Researcher: The target is a DUF4326 domain-containing protein from Streptosporangiaceae: MPHRVKVEGDRFHGRVPEGAEYVGREFPGHRRSPFANPHSLSETGCRVCGGRVHRRSQVIELYLAHLREHPELVERARRELRGKELACWCDPDQECHADALPAVVAGAEP

The starting binder is a nanobody: QVQLQESGGGLVQAGGSLRLSCTTSGFISSNTDMSWFRQAPGEEREFVGAIDLRTGKLYYADSVKGRFTISRDNAKNTFYLQMNSLKTEDTAVYYCAALERDGYDGYFGGFTYYWGQGTQVTVSS

Here is the predicted structure of the unmutated complex.
Amino acid sequence: MPHRVKVEGDRFHGRVPEGAEYVGREFPGHRRSPFANPHSLSETGCRVCGGRVHRRSQVIELYLAHLREHPELVERARRELRGKELACWCDPDQECHADALPAVVAGAEP
Amino acid sequence: QVQLQESGGGLVQAGGSLRLSCTTSGFISSNTDMSWFRQAPGEEREFVGAIDLRTGKLYYADSVKGRFTISRDNAKNTFYLQMNSLKTEDTAVYYCAALERDGYDGYFGGFTYYWGQGTQVTVSS
């Protein structure tokens, strides 16, 4: 069963574990994933939402809404993420947008 | 919106030194890394180094460690890249960037990038 793995190293020397697929935003050496959450947990505000500051649960709810609005992204996830561990920066005990993806990849509707 | 303006680029002989400046205006949160990148013709932009505005911690690419130093002057809203022992391989357009960390305490989900316009550094042999 696919599960989430954490990117190794510091934010400027991050390494995606071998065989995992990165699903987060851009950092040095790694392009933004098409599966990144467009909604930000920025202290200065989410630019997509006109500068609104979100709580973590809110940004994850917005990601689920994003998936519902983009069936092409869901189809891409089912094609590209099947059988893969999903890499992001969140610690294992934190909620993350990546936690929504395994059920969707297995065929659930978001 | 933060604005960034680089200066100090130019032509320098190998073994020489050059100091780049990045003057900032507008709001920059403490949850930001002020950073330098460079791009040689036909290559992707490459990380050079950064300073964490909250802690002052410095980060450098392995290729520049020991030769380049990042510093800041808060009174002038200016960040510097001191480049010593320059090599022809250092020839590139150098960019100042503000890299806003995405997330709250203990969370990092990537950066939002704000770029300067770039300044050319040419190292001749």

Numbering runs sequentially along each chain, not by an antibody scheme. Where do the proteins meet?

Modeller: Mostly at the target's loops, where charged residues such as R11, R25 and E43 lie among hydrophobic ones such as F12, L41 and W89. The nanobody uses all its CDR loops, especially CDR3, and some framework. Every structure and outcome here is a model's prediction, not an experimental finding.

Researcher: What happens with N to P at position 31, in CDR1?

Modeller: Predicted binding is much weaker. Binder N31 rests against target E43, whereas proline finds no lasting partner. The nanobody shifts, and its Y59 loses contact with target D10 and R11. Proline restricts the backbone and lacks an amide hydrogen, so it may distort the loop.

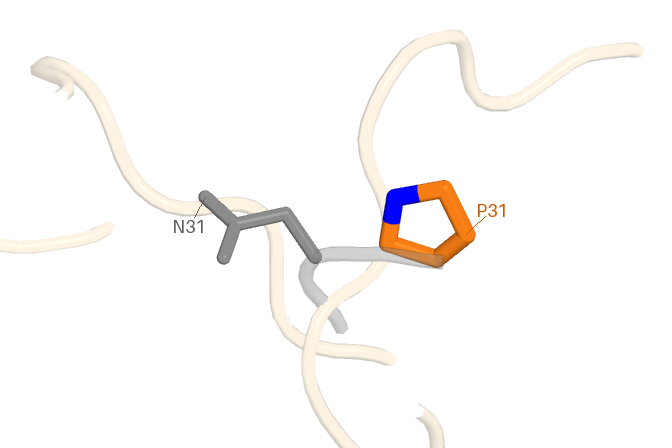
N to P at position 31, with the old binder laid onto the new pose, the old side chain gray and the new orange; target residues, blue in other close-ups, are too distant to appear. These views use one predicted model apiece and draw its polar contacts as dashes; the text follows the consensus of the predictions, so the two can differ.

Researcher: And E to N at position 100, in CDR3?

Modeller: By the model, this candidate is far less likely to bind than the starting design. Binder E100 hydrogen-bonds to target S42 and T44, but with asparagine the nanobody cannot be placed reliably. Glutamate's reach, its charge or both may be needed.

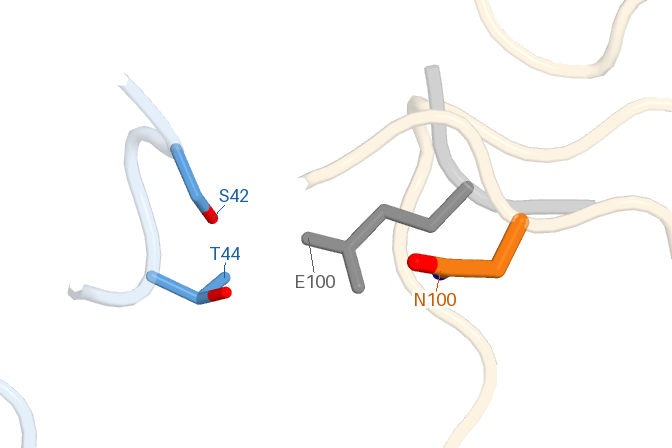
E to N at position 100, with target S42 and T44.

Researcher: Suppose N to P at position 31 comes with D to S at position 33, also in CDR1.

Modeller: The pair makes binding much less likely in the model. No dependable pose emerges. Originally, binder N31 touches target E43, while binder D33 forms a salt bridge with target R11 and lies against F12. Serine cannot supply that charge, but proline is damaging alone, so serine's share is unknown.

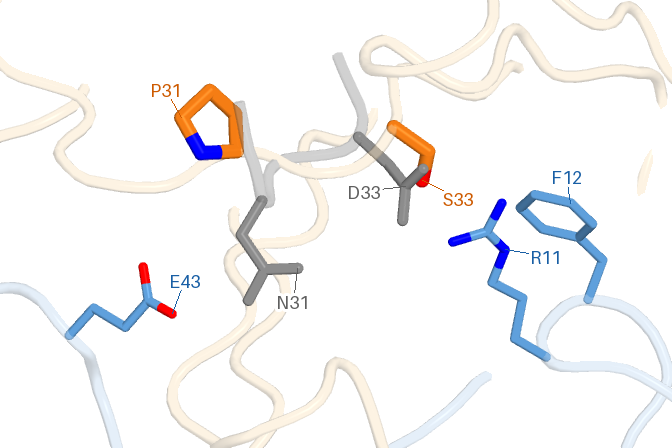
N to P at position 31 and D to S at position 33, with target R11, F12 and E43.

Researcher: How about R to Y at position 101 with G to Y at position 103, both in CDR3?

Modeller: Binding is predicted to be weaker. Binder Y101 still touches target R11, without arginine's like charge. However, the backbone hydrogen bond at position 103 moves from target L41 to E43, and binder E100 and Y114 lose their hydrogen bonds to target T44 and R47, respectively. Rearranging the loop may cost more than relieving repulsion gains, though neither mutation can be singled out.

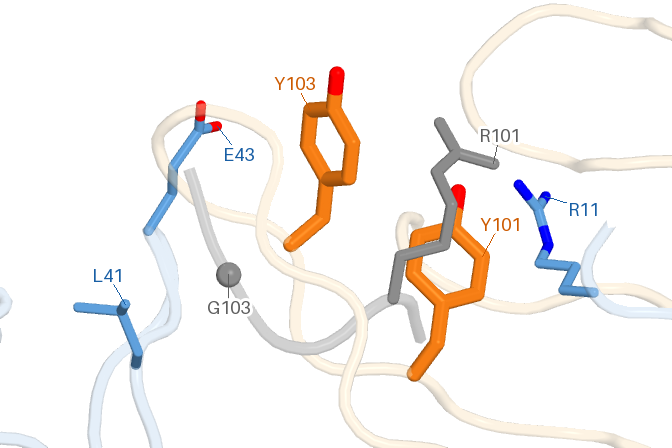
R to Y at position 101 and G to Y at position 103, with target R11, L41 and E43.

Researcher: What does R to N at position 54 do in CDR2?

Modeller: It leaves predicted binding about the same. Binder R54 makes a salt bridge with target E43, and asparagine has no consistent contact. That bridge seems to contribute little, as often happens when water competes for the charges. The mutation is not kept.

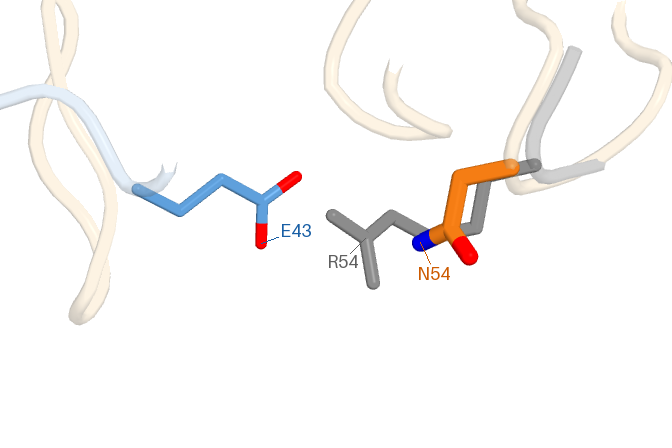
R to N at position 54, with target E43.

Researcher: And Y to F at position 104, in CDR3?

Modeller: The model finds it about as likely to bind. Binder Y104 lies along target L41, S42 and E43 and hydrogen-bonds to the backbone of H54. Phenylalanine lacks the hydroxyl and holds none of these steadily, so the contacts don't explain the unchanged outcome. Tyrosine stays.

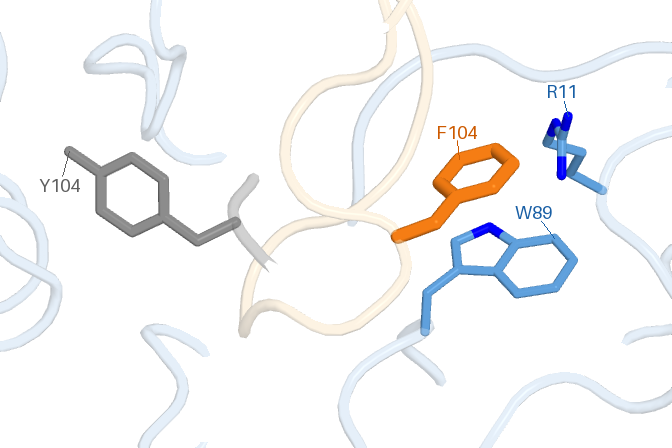
Y to F at position 104, with target R11 and W89 and the old binder laid onto the new pose.

Researcher: In the same loop, what about F to R at position 111?

Modeller: That gives weaker predicted binding. Binder F111 nestles among target R11, F12, F27 and P28, with a backbone hydrogen bond to E26. Arginine settles on nothing, and the pose moves. A flexible positive side chain probably suits this largely hydrophobic patch poorly, especially beside target R11.

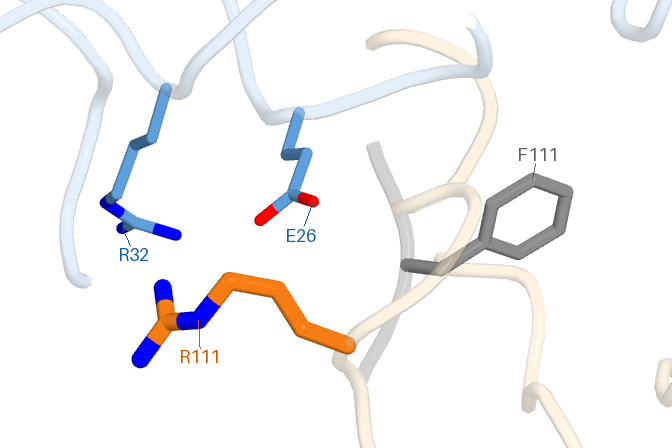
F to R at position 111, with target E26 and R32 and the old binder laid onto the new pose.

Researcher: How does S to L at position 35, at the end of CDR1, fare?

Modeller: Modelled binding is far weaker. Binder S35 only grazes target F12, and leucine presses against it. Meanwhile, binder F108 leaves target R11 and W89 for N37 and C96, and binder G103 loses its backbone bond to target L41. The added bulk may displace CDR3. The starting nanobody remains the best design so far.

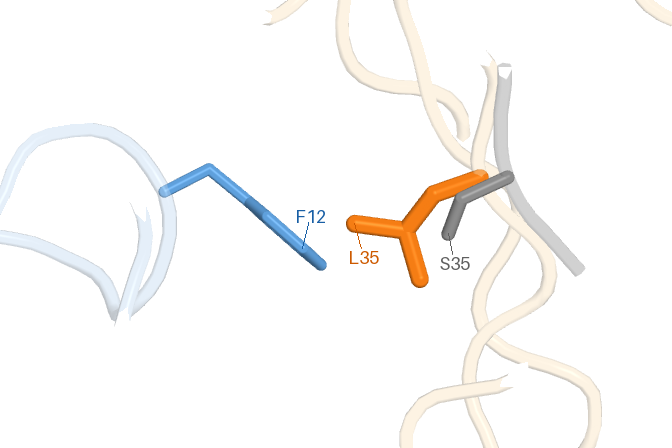
S to L at position 35, with target F12.

Researcher: What about T to D at position 112, in CDR3?

Modeller: Predicted binding is stronger. Threonine merely brushes target R47, whereas aspartate forms salt bridges with target R25 and R32. The gain plausibly comes from putting a negative charge within reach of those arginines while giving up very little. This becomes the best design so far.

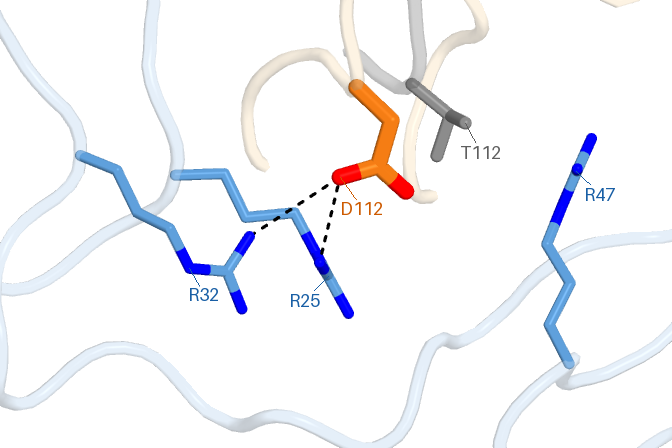
T to D at position 112, with target R25, R32 and R47.

Researcher: And from there, D to K at position 112?

Modeller: Lysine makes the candidate less likely to bind, by the model. The bridges to target R25 and R32 disappear, and its positive charge ends up beside target R47. Together with threonine and aspartate, this suggests a preference for negative charge here. Binder D112 stays.

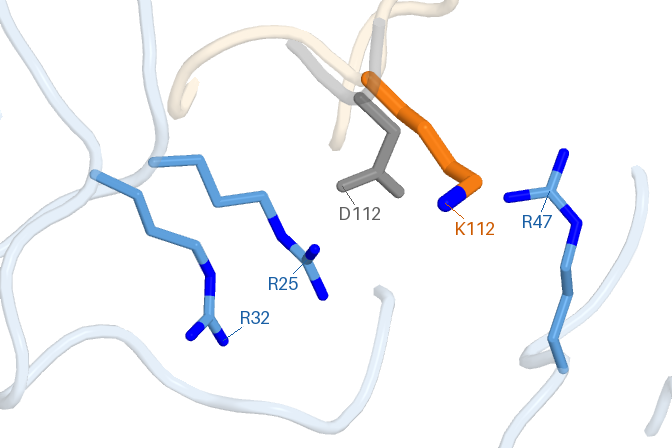
D to K at position 112, with target R25, R32 and R47.

Researcher: What follows from G to Y at position 109, also in CDR3?

Modeller: Weaker binding is predicted. In the best design so far, binder G109 only skims target Y22, R25 and W89. Tyrosine reaches target L41 and C90 and hydrogen-bonds to R56, while binder Y114 loses its packing against target R47. The contacts don't readily explain the decline; perhaps accommodating the ring strains the loop. The mutation is dropped.

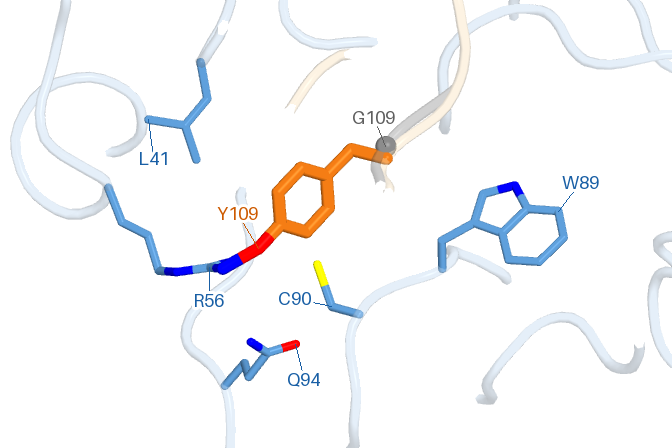
G to Y at position 109, with target L41, R56, W89, C90 and Q94.

Researcher: And G to D at position 109?

Modeller: This candidate is more likely to bind, according to the model. In place of glycine's glancing contacts, binder D109 makes a backbone-to-backbone hydrogen bond with target R25, a bond glycine also makes in the starting design. A short acidic side chain may steady that arrangement and suit the nearby positive charge, without tyrosine's bulk. It is carried forward with binder D112.

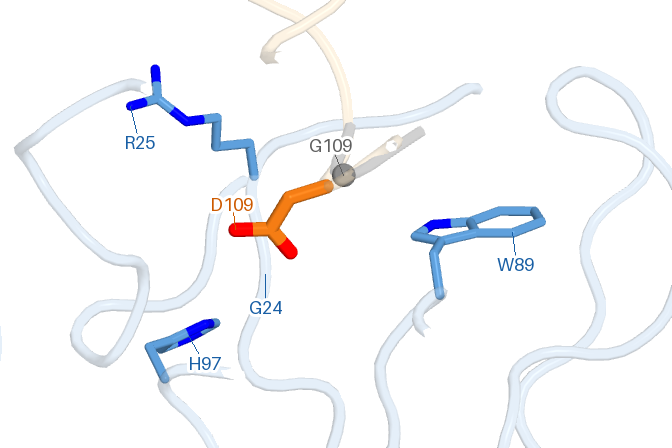
G to D at position 109, with target G24, R25, W89 and H97.

Researcher: Near the end of CDR3, what does Y to F at position 113 do?

Modeller: Predicted binding hardly changes. Tyrosine leans on target E26, and phenylalanine touches both E26 and F27 of the target. Elsewhere, target H13 gains a contact with binder F47 but loses its hydrogen bond to the backbone of binder Y60. The hydroxyl appears dispensable, but the mutation is not adopted.

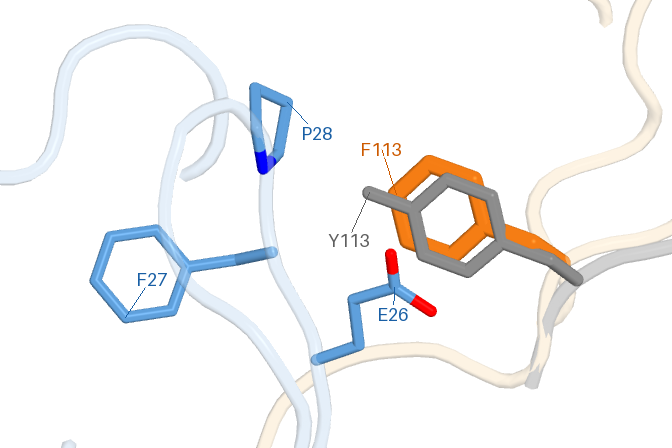
Y to F at position 113, with target E26, F27 and P28.

Researcher: What about D to E at position 33 together with Y to K at position 113?

Modeller: Binding becomes far less likely in the model. Beforehand, binder D33 engages target R11 and F12, and binder Y113 touches target E26; afterwards, no pose can be trusted. Glutamate's extra length could upset the salt bridge, or lysine could be a poor substitute for the ring, and these effects cannot be separated. Neither mutation is kept.

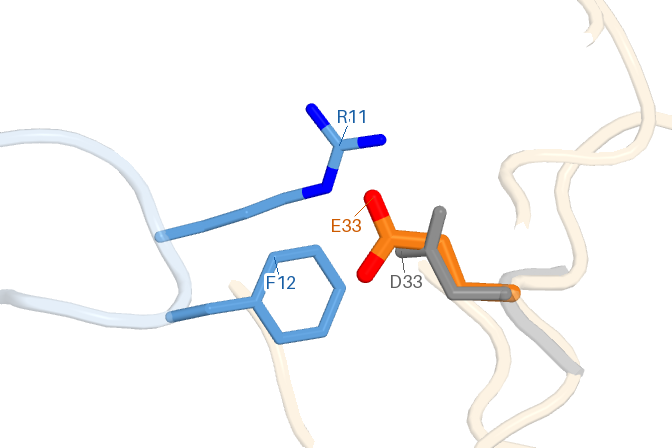
D to E at position 33, with target R11 and F12 and the candidate laid onto the earlier design's pose.

Researcher: And Y to I at position 59, in CDR2, with Y to I at position 113?

Modeller: Together they strengthen predicted binding. Binder I59 keeps tyrosine's contact with target F12 but gives up D10 and R11, including the hydrogen bond. Binder I113 touches target F27 as well as E26, and binder L99 now meets target F12 and P28. Smaller hydrophobic side chains may let this face fit more snugly, although neither mutation can take the credit alone. Both join the best design so far.

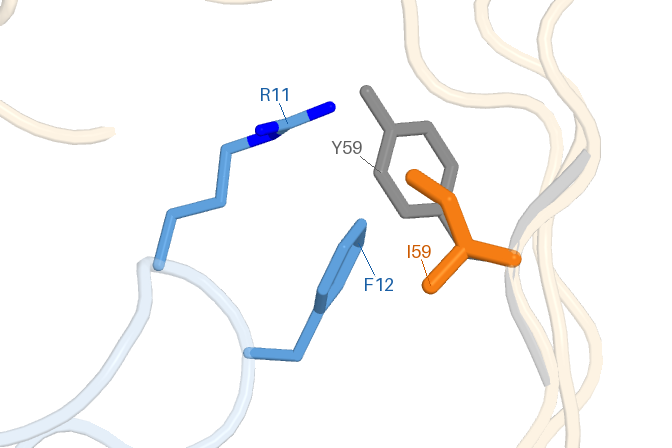
Y to I at position 59, with target R11 and F12 and the old binder laid onto the new pose.

Researcher: How about Y to L at position 107 with F to Y at position 108, in CDR3?

Modeller: The model predicts stronger binding. These neighbours roughly exchange partners. Before, binder Y107 lies against target L41, R56 and C90, and binder F108 against target R11 and W89. Now leucine covers target R11 and W89, while binder Y108 sits among target N37, L41, V59 and C90, hydrogen-bonding to N37 and the backbone of H97. A ring with a polar tip seems suited to that mixed surface, but the gain belongs to the pair, and both are kept.

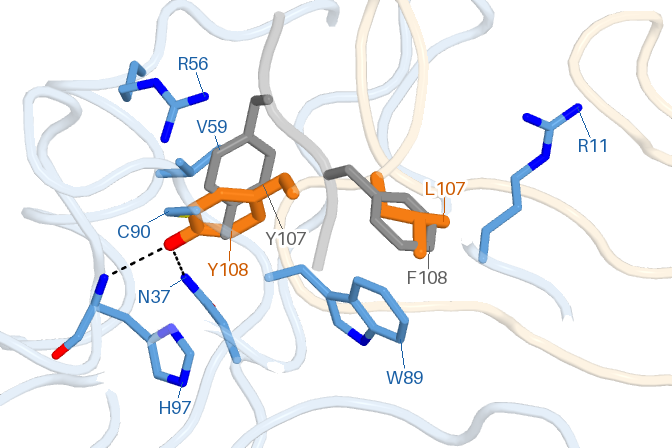
Y to L at position 107 and F to Y at position 108, with target R11, N37, R56, V59, W89, C90 and H97.

Researcher: Which design is best overall?

Modeller: The one carrying I59, L107, Y108, D109, D112 and I113. Its predicted binding is far stronger than the starting nanobody's, and its interface is modelled with confidence. Its sequence is: QVQLQESGGGLVQAGGSLRLSCTTSGFISSNTDMSWFRQAPGEEREFVGAIDLRTGKLIYADSVKGRFTISRDNAKNTFYLQMNSLKTEDTAVYYCAALERDGYDGLYDGFDIYWGQGTQVTVSS

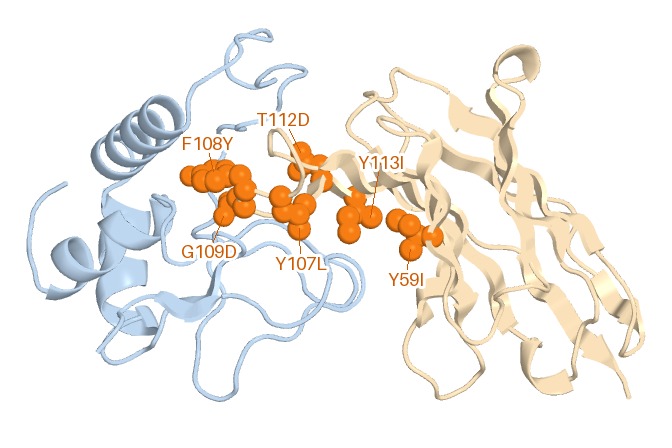
The final complex, with the target pale blue, the binder pale orange and side chains that differ from the start as orange spheres.

Researcher: So what does this target want from a binder?

Modeller: The predictions favor acidic residues facing its arginines. The clearest evidence is for aspartate at binder positions 109 and 112, near target R25 and, for 112, R32. In the final model, binder D102 also pairs with target R25, binder E100 with target R47, and binder D33 and D52 with target R11.

They also favor hydrophobic cover over target F12, F27 and P28, supplied by binder F47, I59, L99, F111 and I113. Binder L107 covers target W89, while binder Y108 combines packing with hydrogen bonds around target N37. Those two, like the isoleucines, are supported only as a pair.

The predictions argue against proline at binder position 31, leucine at 35, asparagine at 100, tyrosine at 109, tyrosines at 101 and 103 together, and positive charge at 111 or 112. Binder D33 is safest retained, though it changes only alongside other mutations. Extra bulk can add contacts and still weaken predicted binding, so matching local charge and available space looks the better guide.